The target is an ArsR family transcriptional regulator from Oceanospirillales.

Target sequence: MNFAEIVTQQQRLLILQMLEQDAAYSHNEGVLQSGLQYMGHAISRDALRASMDWLSDVALITVSEMPGVGKIAKITARGLDVARGLTTVTGVARPQPGA

Starting nanobody, numbered sequentially along its chain: QVQLVESGGGLVQPGGSLRLSCAASGFIFRLYIMSWVRQAPGEGFEWVSSILGRNMRFDGDSAKGRFTTSRDDAKNTLYLQMSNLQPEDTGVYYCATGEAIDDPEEYDSWGQGTQVTVSS

Structure prediction before any mutation:
């Protein structure tokens, strides 16, 4: 697995973890992008949307759109298990202990 | 229309504690990063803290170890618990919202602020 794949898989995990921390398990794309940037992952909006689409395709999140807000990700029950390290999905990094 | 209304400021002695609240309306509160910013007399804005979700807190240097930011999405309310207050903490404290962390120039909406005064 090359470096770009490792970084992408870590970003997918971080997205799930940000969603898990929300009381309604959802965030808009701008908040997710800013959270990733603060955590050292400065990516374009297009790259963020590609990760959201990927996570949606494997049923770890759902994506909707709201006028004035943009795309909204909501984590699924399976996505919560991945974010918490209770299960694994190929393409998503595993949570580190103490995270 | 977005509205942010701070409360809980006041006069407190050095070493004291204060809890600020910010009531939010006019937007989907839980979807946004909420932040505290302060301004001392004659100074620029200083980022104090931001919170994403229930527990993902990002603290500026002034807040570390002394201030705790929290939010209650059911009440659309942001909180700042301040402890061990010192005279240099005197200023107007604003709550703000947007999609940015630690960058007051990028915040979309601001409250009018609440005055905190720390003196003997």
């Amino acid at each position: 697995m090359n470096f770009a794949e490792i970084v992408t898989q870590q970003q997918r995990l971080l997205i799930l973890q940000m969603l898990e921390q929300d009381a309604a398990y959802s965030h808009n794309e701008g908040v997710l992008q800013s959270g990733l940037q603060y955590m050292g992952h400065a990516i374009s909006r297009d790259a963020l949307r590609a990760s959201m689409d990927w996570l949606s395709d494997v049923a770890l999140i759902t994506v909707s759109e709201m006028p004035g807000v943009g795309k909204i990700a909501k984590i699924t029950a399976r996505g919560l298990d991945v974010a918490r390290g209770l299960t694994t999905v190929t393409g998503v990094a595993r949570p580190q202990p103490g995270a | 229309q977005v509205q942010l209304v701070e409360s809980g400021g006041g006069l407190v002695q050095p070493g004291g504690s204060l809890r600020l609240s910010c009531a939010a309306s006019g937007f989907i509160f839980r979807l946004y990063i909420m932040s505290w910013v302060r301004q001392a007399p004659g100074e620029g804005f200083e980022w104090v803290s931001s919170i994403l979700g229930r527990n993902m807190r990002f603290d500026g240097d002034s807040a570390k170890g002394r201030f705790t930011t929290s939010r209650d999405d059911a009440k659309n309310t942001l909180y700042l618990q301040m402890s061990n207050l010192q005279p240099e903490d005197t200023g107007v404290y604003y709550c703000a919202t947007g999609e940015a962390i630690d960058d007051p120039e990028e915040y979309d909406s601001w409250g009018q602020g609440t005055q905190v005064t720390v003196s003997s």

All structures and outcomes here are computed, so each verdict reflects a predicted interface rather than a measured affinity.

## Variant 1: positions 30 and 32

As for swapping arginine 30 to serine and tyrosine 32 to aspartate in CDR1, the binder ends up binding better in the prediction. Ser30 gives up the arginine's packing against target Ala24 and hydrogen bond to Ser26. Where Tyr32 only grazed the target, Asp32 hydrogen-bonds to its His27 and packs against His27 and Val31, although it lies near the like charge of target Asp22. Binder Arg54 also gains a salt bridge to target Glu20. Neither swap can be credited alone, and both enter the working design.

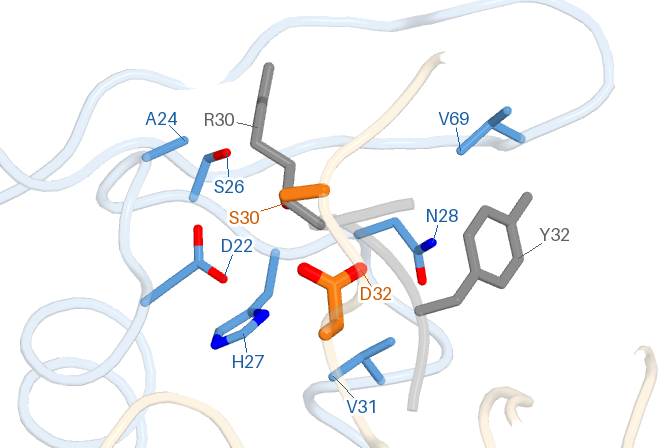
Arginine 30 to serine and tyrosine 32 to aspartate near target Asp22, Ser26, His27 and Val31, with old side chains gray, new ones orange and target residues blue. These views use one predicted model apiece and draw its polar contacts as dashes; some don't hold up in repeat predictions, and the text doesn't count them.

## Variant 2: positions 52 and 56

Swapping leucine 52 to alanine and methionine 56 to tyrosine in CDR2 is likely a major setback. Leu52 packs against target Met18 and His27, and Met56 against Gln17, Met18 and Gln21 on a target helix. The variant cannot be placed reliably on the target. Alanine may leave a gap, and a rigid ring may fit less well than flexible methionine.

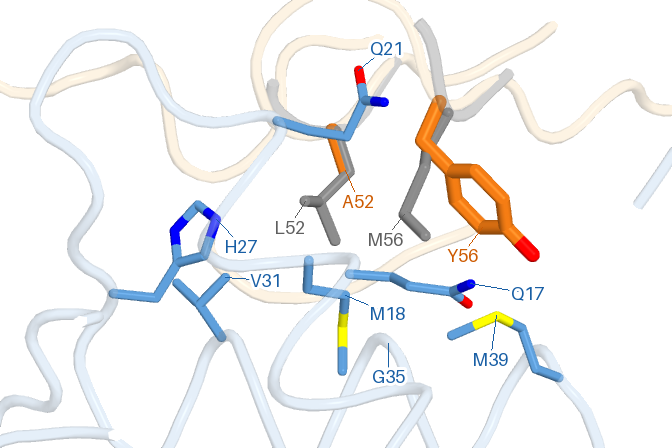
Leucine 52 to alanine and methionine 56 to tyrosine, laid onto the earlier pose near target Met18, Gln21 and His27.

## Variant 3: position 54

Benchmarked against the working design, the arginine 54 to tyrosine variant ranks far lower for predicted binding. In CDR2, Arg54 forms the salt bridge to target Glu20, packs against Gln21 and shares a backbone hydrogen bond with it. With tyrosine, no convincing complex emerges. The long, charged arginine appears to suit this polar patch better than an aromatic ring does.

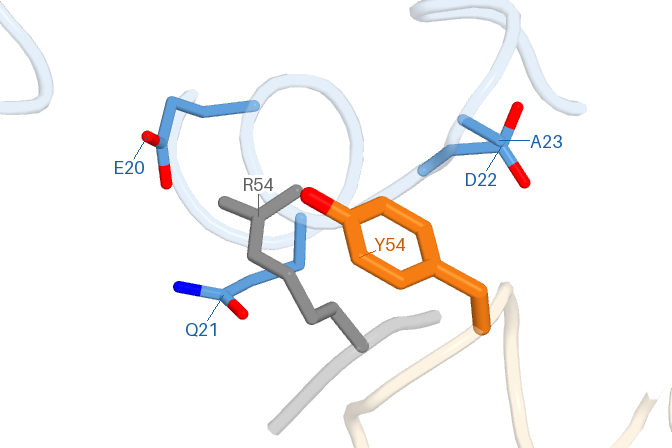
Arginine 54 to tyrosine beside target Glu20 and Gln21.

## Variant 4: positions 52 and 102

The variant with leucine 52 to valine and aspartate 102 to valine is set against the working design, and its predicted binding is far inferior. Its position on the target is uncertain. Valine is greasy but shorter than leucine, and may fall short of target Met18 and His27. The other swap replaces a CDR3 residue that rests on target Tyr38, so either could be responsible.

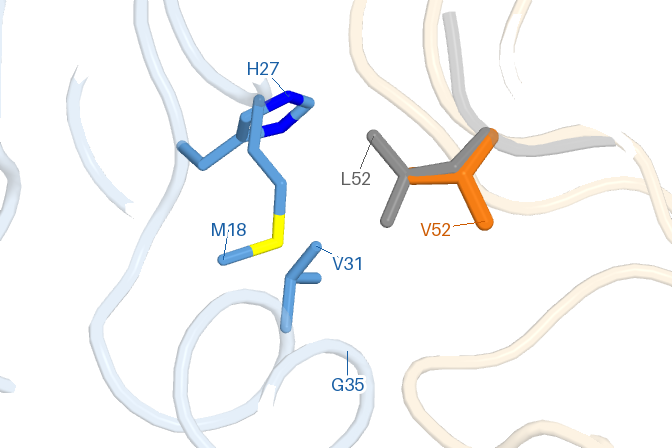
Leucine 52 to valine, laid onto the earlier pose near target Met18, His27 and Val31.

## Variant 5: position 52

As for leucine 52 to serine, the binder ends up with much worse predicted binding. This swap alone leaves the model without a dependable binding mode. A small hydroxyl side chain presumably cannot replace leucine's nonpolar packing against target Met18 and His27.

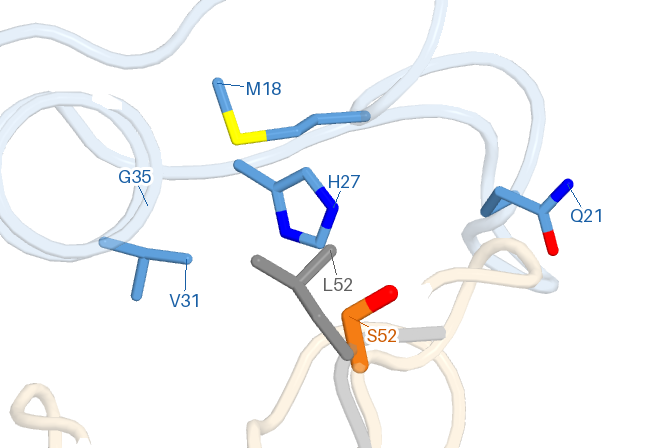
Leucine 52 to serine, laid onto the earlier pose near target Met18, His27 and Val31.

## Variant 6: positions 55 and 100

Swapping asparagine 55 to phenylalanine and alanine 100 to glutamine is likely a large step backward. Asn55 in CDR2 makes a backbone hydrogen bond to target Gln21, while Ala100 in CDR3 just brushes target Ser34. The variant finds no clear placement. Both new side chains are larger and could disturb their loops, but their effects are not separated.

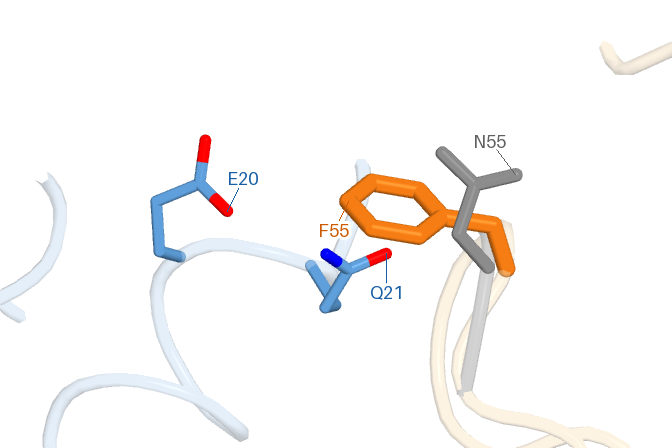
Asparagine 55 to phenylalanine, laid onto the earlier pose beside target Glu20 and Gln21.

## Variant 7: position 100

Benchmarked against the working design, the alanine 100 to valine variant ranks much lower for computed binding. Its docking is unresolved, which alanine's faint contact with target Ser34 does little to explain. Since the glutamine variant also fares poorly, this part of CDR3 may need a small residue.

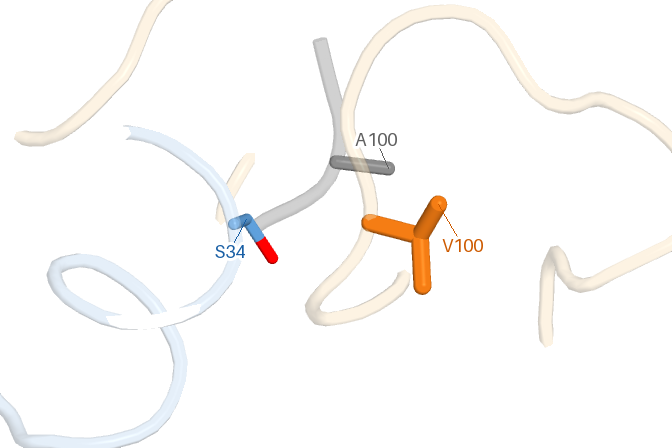
Alanine 100 to valine beside target Ser34.

## Variant 8: position 107

The tyrosine 107 to phenylalanine variant is set against the working design, and its predicted binding is superior. Neither ring at this CDR3 position holds a steady contact with the target. Elsewhere, binder Phe29 gains packing against target Ser26, His27 and Val69, while binder Phe58 loses target Met39. Removing the hydroxyl may act indirectly, through how the loops settle. Phe107 joins the working design.

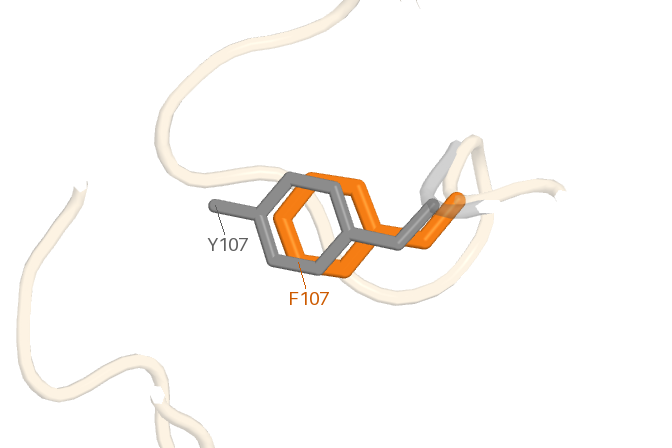
Tyrosine 107 to phenylalanine, with no target residue close enough to be drawn.

## Variant 9: positions 54 and 99

As for arginine 54 to alanine with glutamate 99 to leucine, the binder is predicted to end up binding far worse. In CDR3, Glu99 hydrogen-bonds to target Asn28, packs against Gly30 and makes a backbone hydrogen bond to Ser34. Leucine has no polar side-chain group to offer, and Ala54 cannot form a salt bridge with target Glu20. No trustworthy pose remains, and either loss could matter.

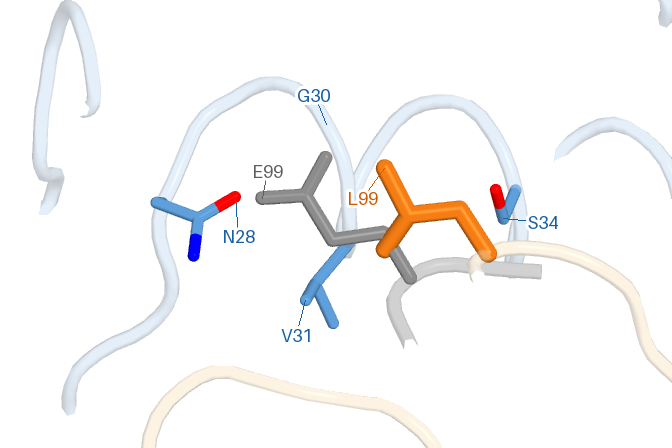
Glutamate 99 to leucine near target Asn28, Gly30 and Ser34.

## Variant 10: positions 54 and 102

Swapping arginine 54 to methionine and aspartate 102 to proline is likely a severe setback. The model cannot settle on a complex. Methionine keeps much of arginine's reach but lacks the charge that pairs with target Glu20, while proline may bend CDR3 where it meets target Tyr38.

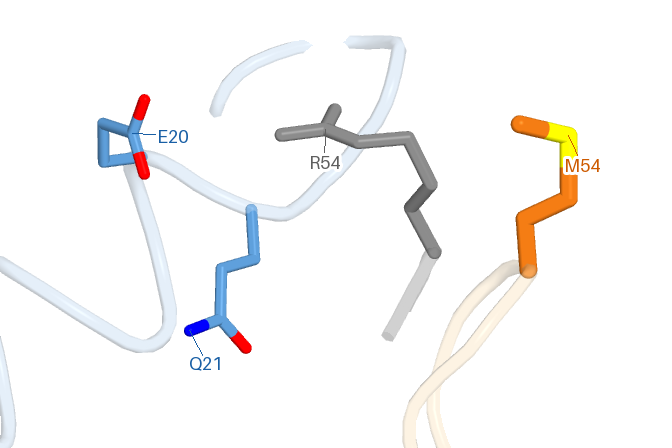
Arginine 54 to methionine beside target Glu20 and Gln21.

## Variant 11: positions 58 and 102

Benchmarked against the working design, the variant with phenylalanine 58 to valine and aspartate 102 to leucine ranks far lower for predicted binding. Both original residues pack against target Tyr38. Val58 in CDR2 still does, but Leu102 lies against target Gln37 instead. The binder shifts, and its Phe29 loses target Ser26, His27 and Val69. Fresh contacts from binder Leu31 and Leu52 apparently do not compensate.

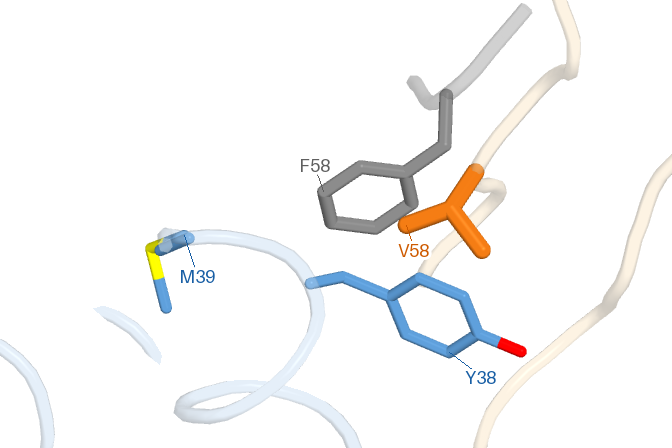
Phenylalanine 58 to valine beside target Tyr38 and Met39.

## Variant 12: positions 52 and 58

The variant with leucine 52 to threonine and phenylalanine 58 to tyrosine is set against the working design, and its modelled binding is greatly inferior. No reliable arrangement is found. Leu52 now packs against target Val31 as well as Met18 and His27, a largely nonpolar patch that short, polar threonine probably fills poorly. The hydroxyl added near target Tyr38 may also contribute.

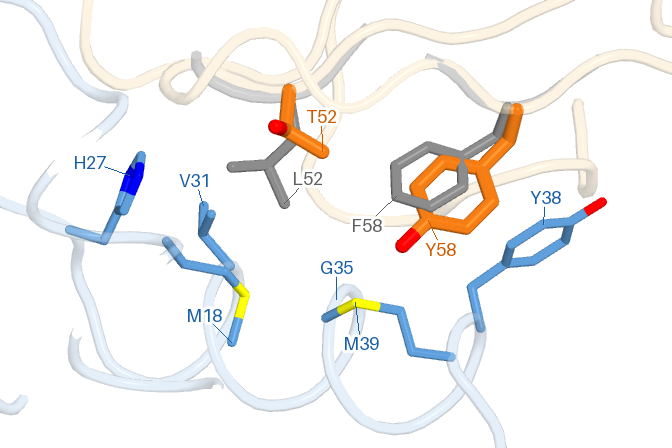
Leucine 52 to threonine and phenylalanine 58 to tyrosine, laid onto the earlier pose near target Met18, His27, Val31 and Tyr38.

## Variant 13: position 108

As for aspartate 108 to alanine, the binder ends up binding much worse in the model. This CDR3 position has no lasting target contact before or after the swap, yet binder Phe29 loses its packing against target Ser26, His27 and Val69. The effect appears indirect, and the working design keeps Asp108.

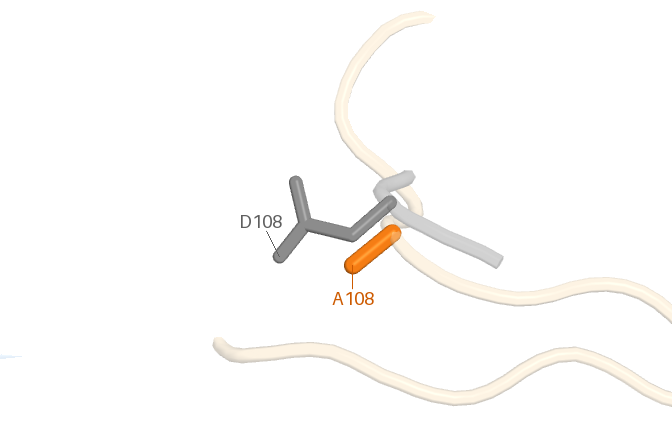
Aspartate 108 to alanine, with no target residue near enough to be shown.

## Variant 14: positions 29 and 52

Swapping phenylalanine 29 to histidine and leucine 52 to phenylalanine is likely a substantial setback. Phe29 in CDR1 lies against target strand residues Ser26, His27, Asn28, Val69 and Ile72. The variant has no well-defined pose. Histidine may be too polar for that surface, or Phe52 too bulky for the space leucine fills beside target Met18.

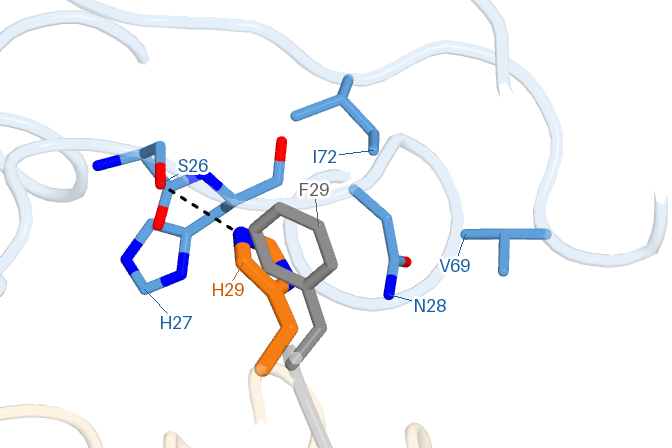
Phenylalanine 29 to histidine near target Ser26, His27, Asn28, Val69 and Ile72.

## Variant 15: positions 32 and 108

Benchmarked against the working design, the variant with aspartate 32 to tyrosine and aspartate 108 to alanine ranks far higher for predicted binding. The restored Tyr32 only skims target Asn28, Val31 and Val69. It gives up the hydrogen bond to target His27 but removes a negative charge near Asp22. Ala108 still makes no steady contact.

CDR1 also rearranges. Binder Phe29 loses its packing against target Ser26, His27 and Val69, while binder Ile28 regains target Met66, and binder Leu31 packs against target Ser26 and makes a backbone hydrogen bond to His27. Because Ala108 alone fares badly, the comparison points to Tyr32, perhaps through charge relief and this new fit. Whether Ala108 helps alongside it is unknown. Both swaps enter the working design.

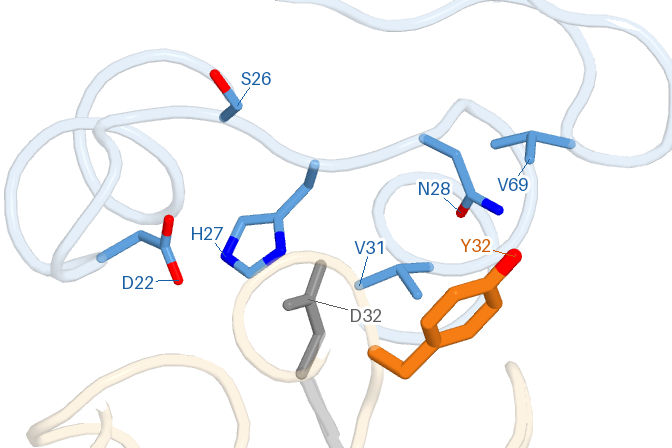
Aspartate 32 to tyrosine near target Asp22, His27, Asn28, Val31 and Val69.

## Variant 16: positions 99 and 102

The variant with glutamate 99 to alanine and aspartate 102 to threonine is set against the working design, and its computed binding is far inferior. The complex becomes uncertain. Alanine cannot reproduce glutamate's hydrogen bond to target Asn28 and offers less surface to Gly30 and Val31. Thr102 may also disturb the contact with target Tyr38.

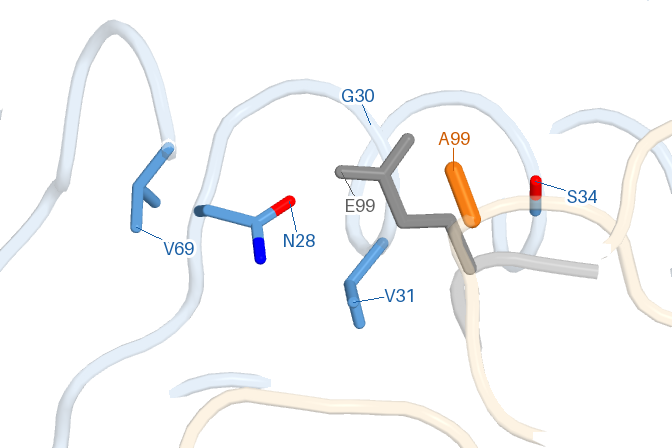
Glutamate 99 to alanine near target Asn28, Gly30, Val31 and Ser34.

## Variant 17: positions 33 and 54

As for isoleucine 33 to leucine with arginine 54 to asparagine, the binder is expected to end up binding much worse. Ile33 in CDR1 packs against target Val31. Arg54 now makes backbone hydrogen bonds with target Gln21 and packs against Ala23, without the Glu20 salt bridge. The variant yields no credible placement, perhaps because of altered branching at 33 or shorter reach at 54.

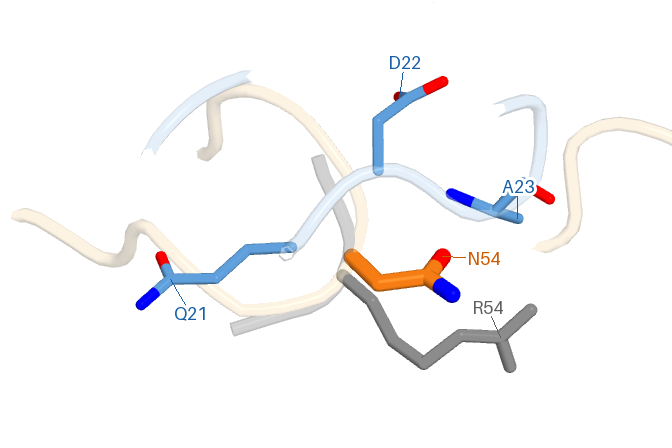
Arginine 54 to asparagine beside target Gln21, Asp22 and Ala23.

## Variant 18: positions 54 and 58

Swapping arginine 54 to tryptophan and phenylalanine 58 to tyrosine is likely a big setback. Trp54 keeps the backbone-to-backbone bond with target Gln21 and packs against that residue instead of Ala23, and Tyr58 still meets target Tyr38. However, binder Leu52 and Asn55 lose their backbone hydrogen bonds to target Gln21, and binder Met56 loses target Gln17. The swaps seem to loosen CDR2 around them.

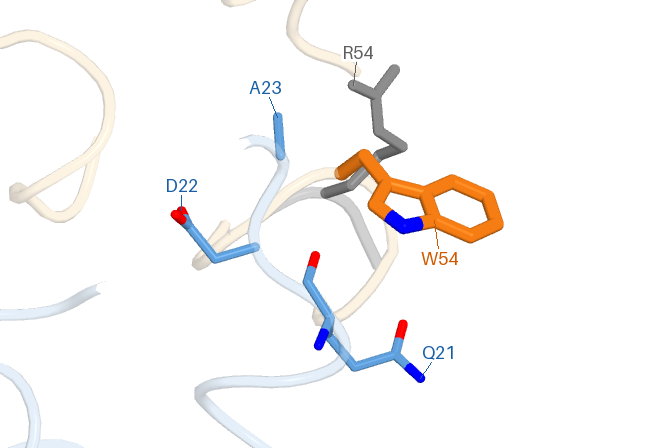
Arginine 54 to tryptophan beside target Gln21, Asp22 and Ala23.

## Variant 19: positions 53 and 98

Benchmarked against the working design, the variant with glycine 53 to tyrosine and glycine 98 to glutamate ranks far lower for predicted binding. Gly53 in CDR2 lightly touches target Gln21, Asp22 and His27, and Gly98 in CDR3 grazes target Val31. No firm pose emerges. Either site may lack room for a side chain or depend on glycine's backbone freedom.

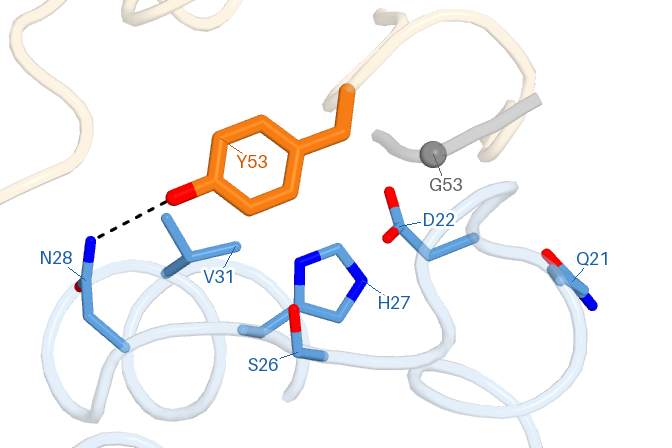
Glycine 53 to tyrosine near target Gln21, Asp22 and His27.

## What the target wants

The best design overall is variant 15, which ranks far above the start and has a confidently predicted interface. It carries arginine 30 to serine, tyrosine 107 to phenylalanine and aspartate 108 to alanine.

Final sequence: QVQLVESGGGLVQPGGSLRLSCAASGFIFSLYIMSWVRQAPGEGFEWVSSILGRNMRFDGDSAKGRFTTSRDDAKNTLYLQMSNLQPEDTGVYYCATGEAIDDPEEFASWGQGTQVTVSS

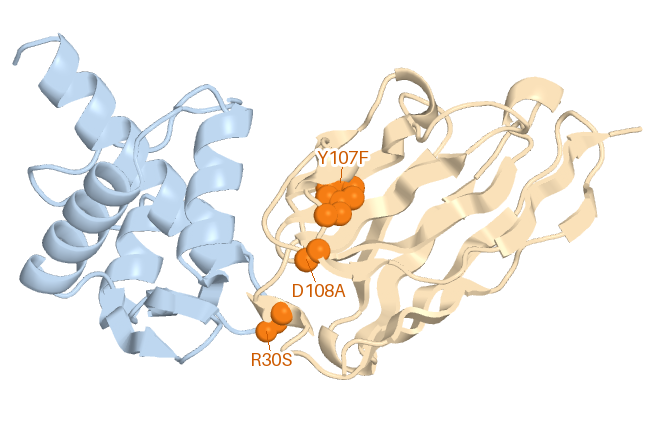
The whole final complex, with the target pale blue, the binder pale orange and the side chains that differ from the start as orange spheres.

The predictions favor a nonpolar core, with binder Leu52 against target Met18, His27 and Val31, flanked by binder Ile33 and Met56. Every variant that replaces Leu52 fares much worse, although only serine is tried alone. They also favor keeping the long, charged Arg54 within a CDR2 that hydrogen-bonds to target Gln21 through backbone contacts.

In CDR1, binder Ile28 and Leu31 supply nonpolar side chains to the target's strands, and uncharged Tyr32 is preferred to aspartate, at least alongside Ala108. In CDR3, Glu99 provides a long polar side chain for target Asn28. Binder Phe58, Ile101 and Asp102 gather around target Tyr38. The evidence for these last contacts comes from the modelled structure and paired swaps, so their individual importance is uncertain.

The predictions argue against small polar residues at binder position 52, aromatic rings at 54, and added bulk at Ala100 and possibly Gly53 and Gly98. Even positions without steady target contacts, such as 107 and 108, can change the predicted fit, so each swap is best judged in the design that will carry it.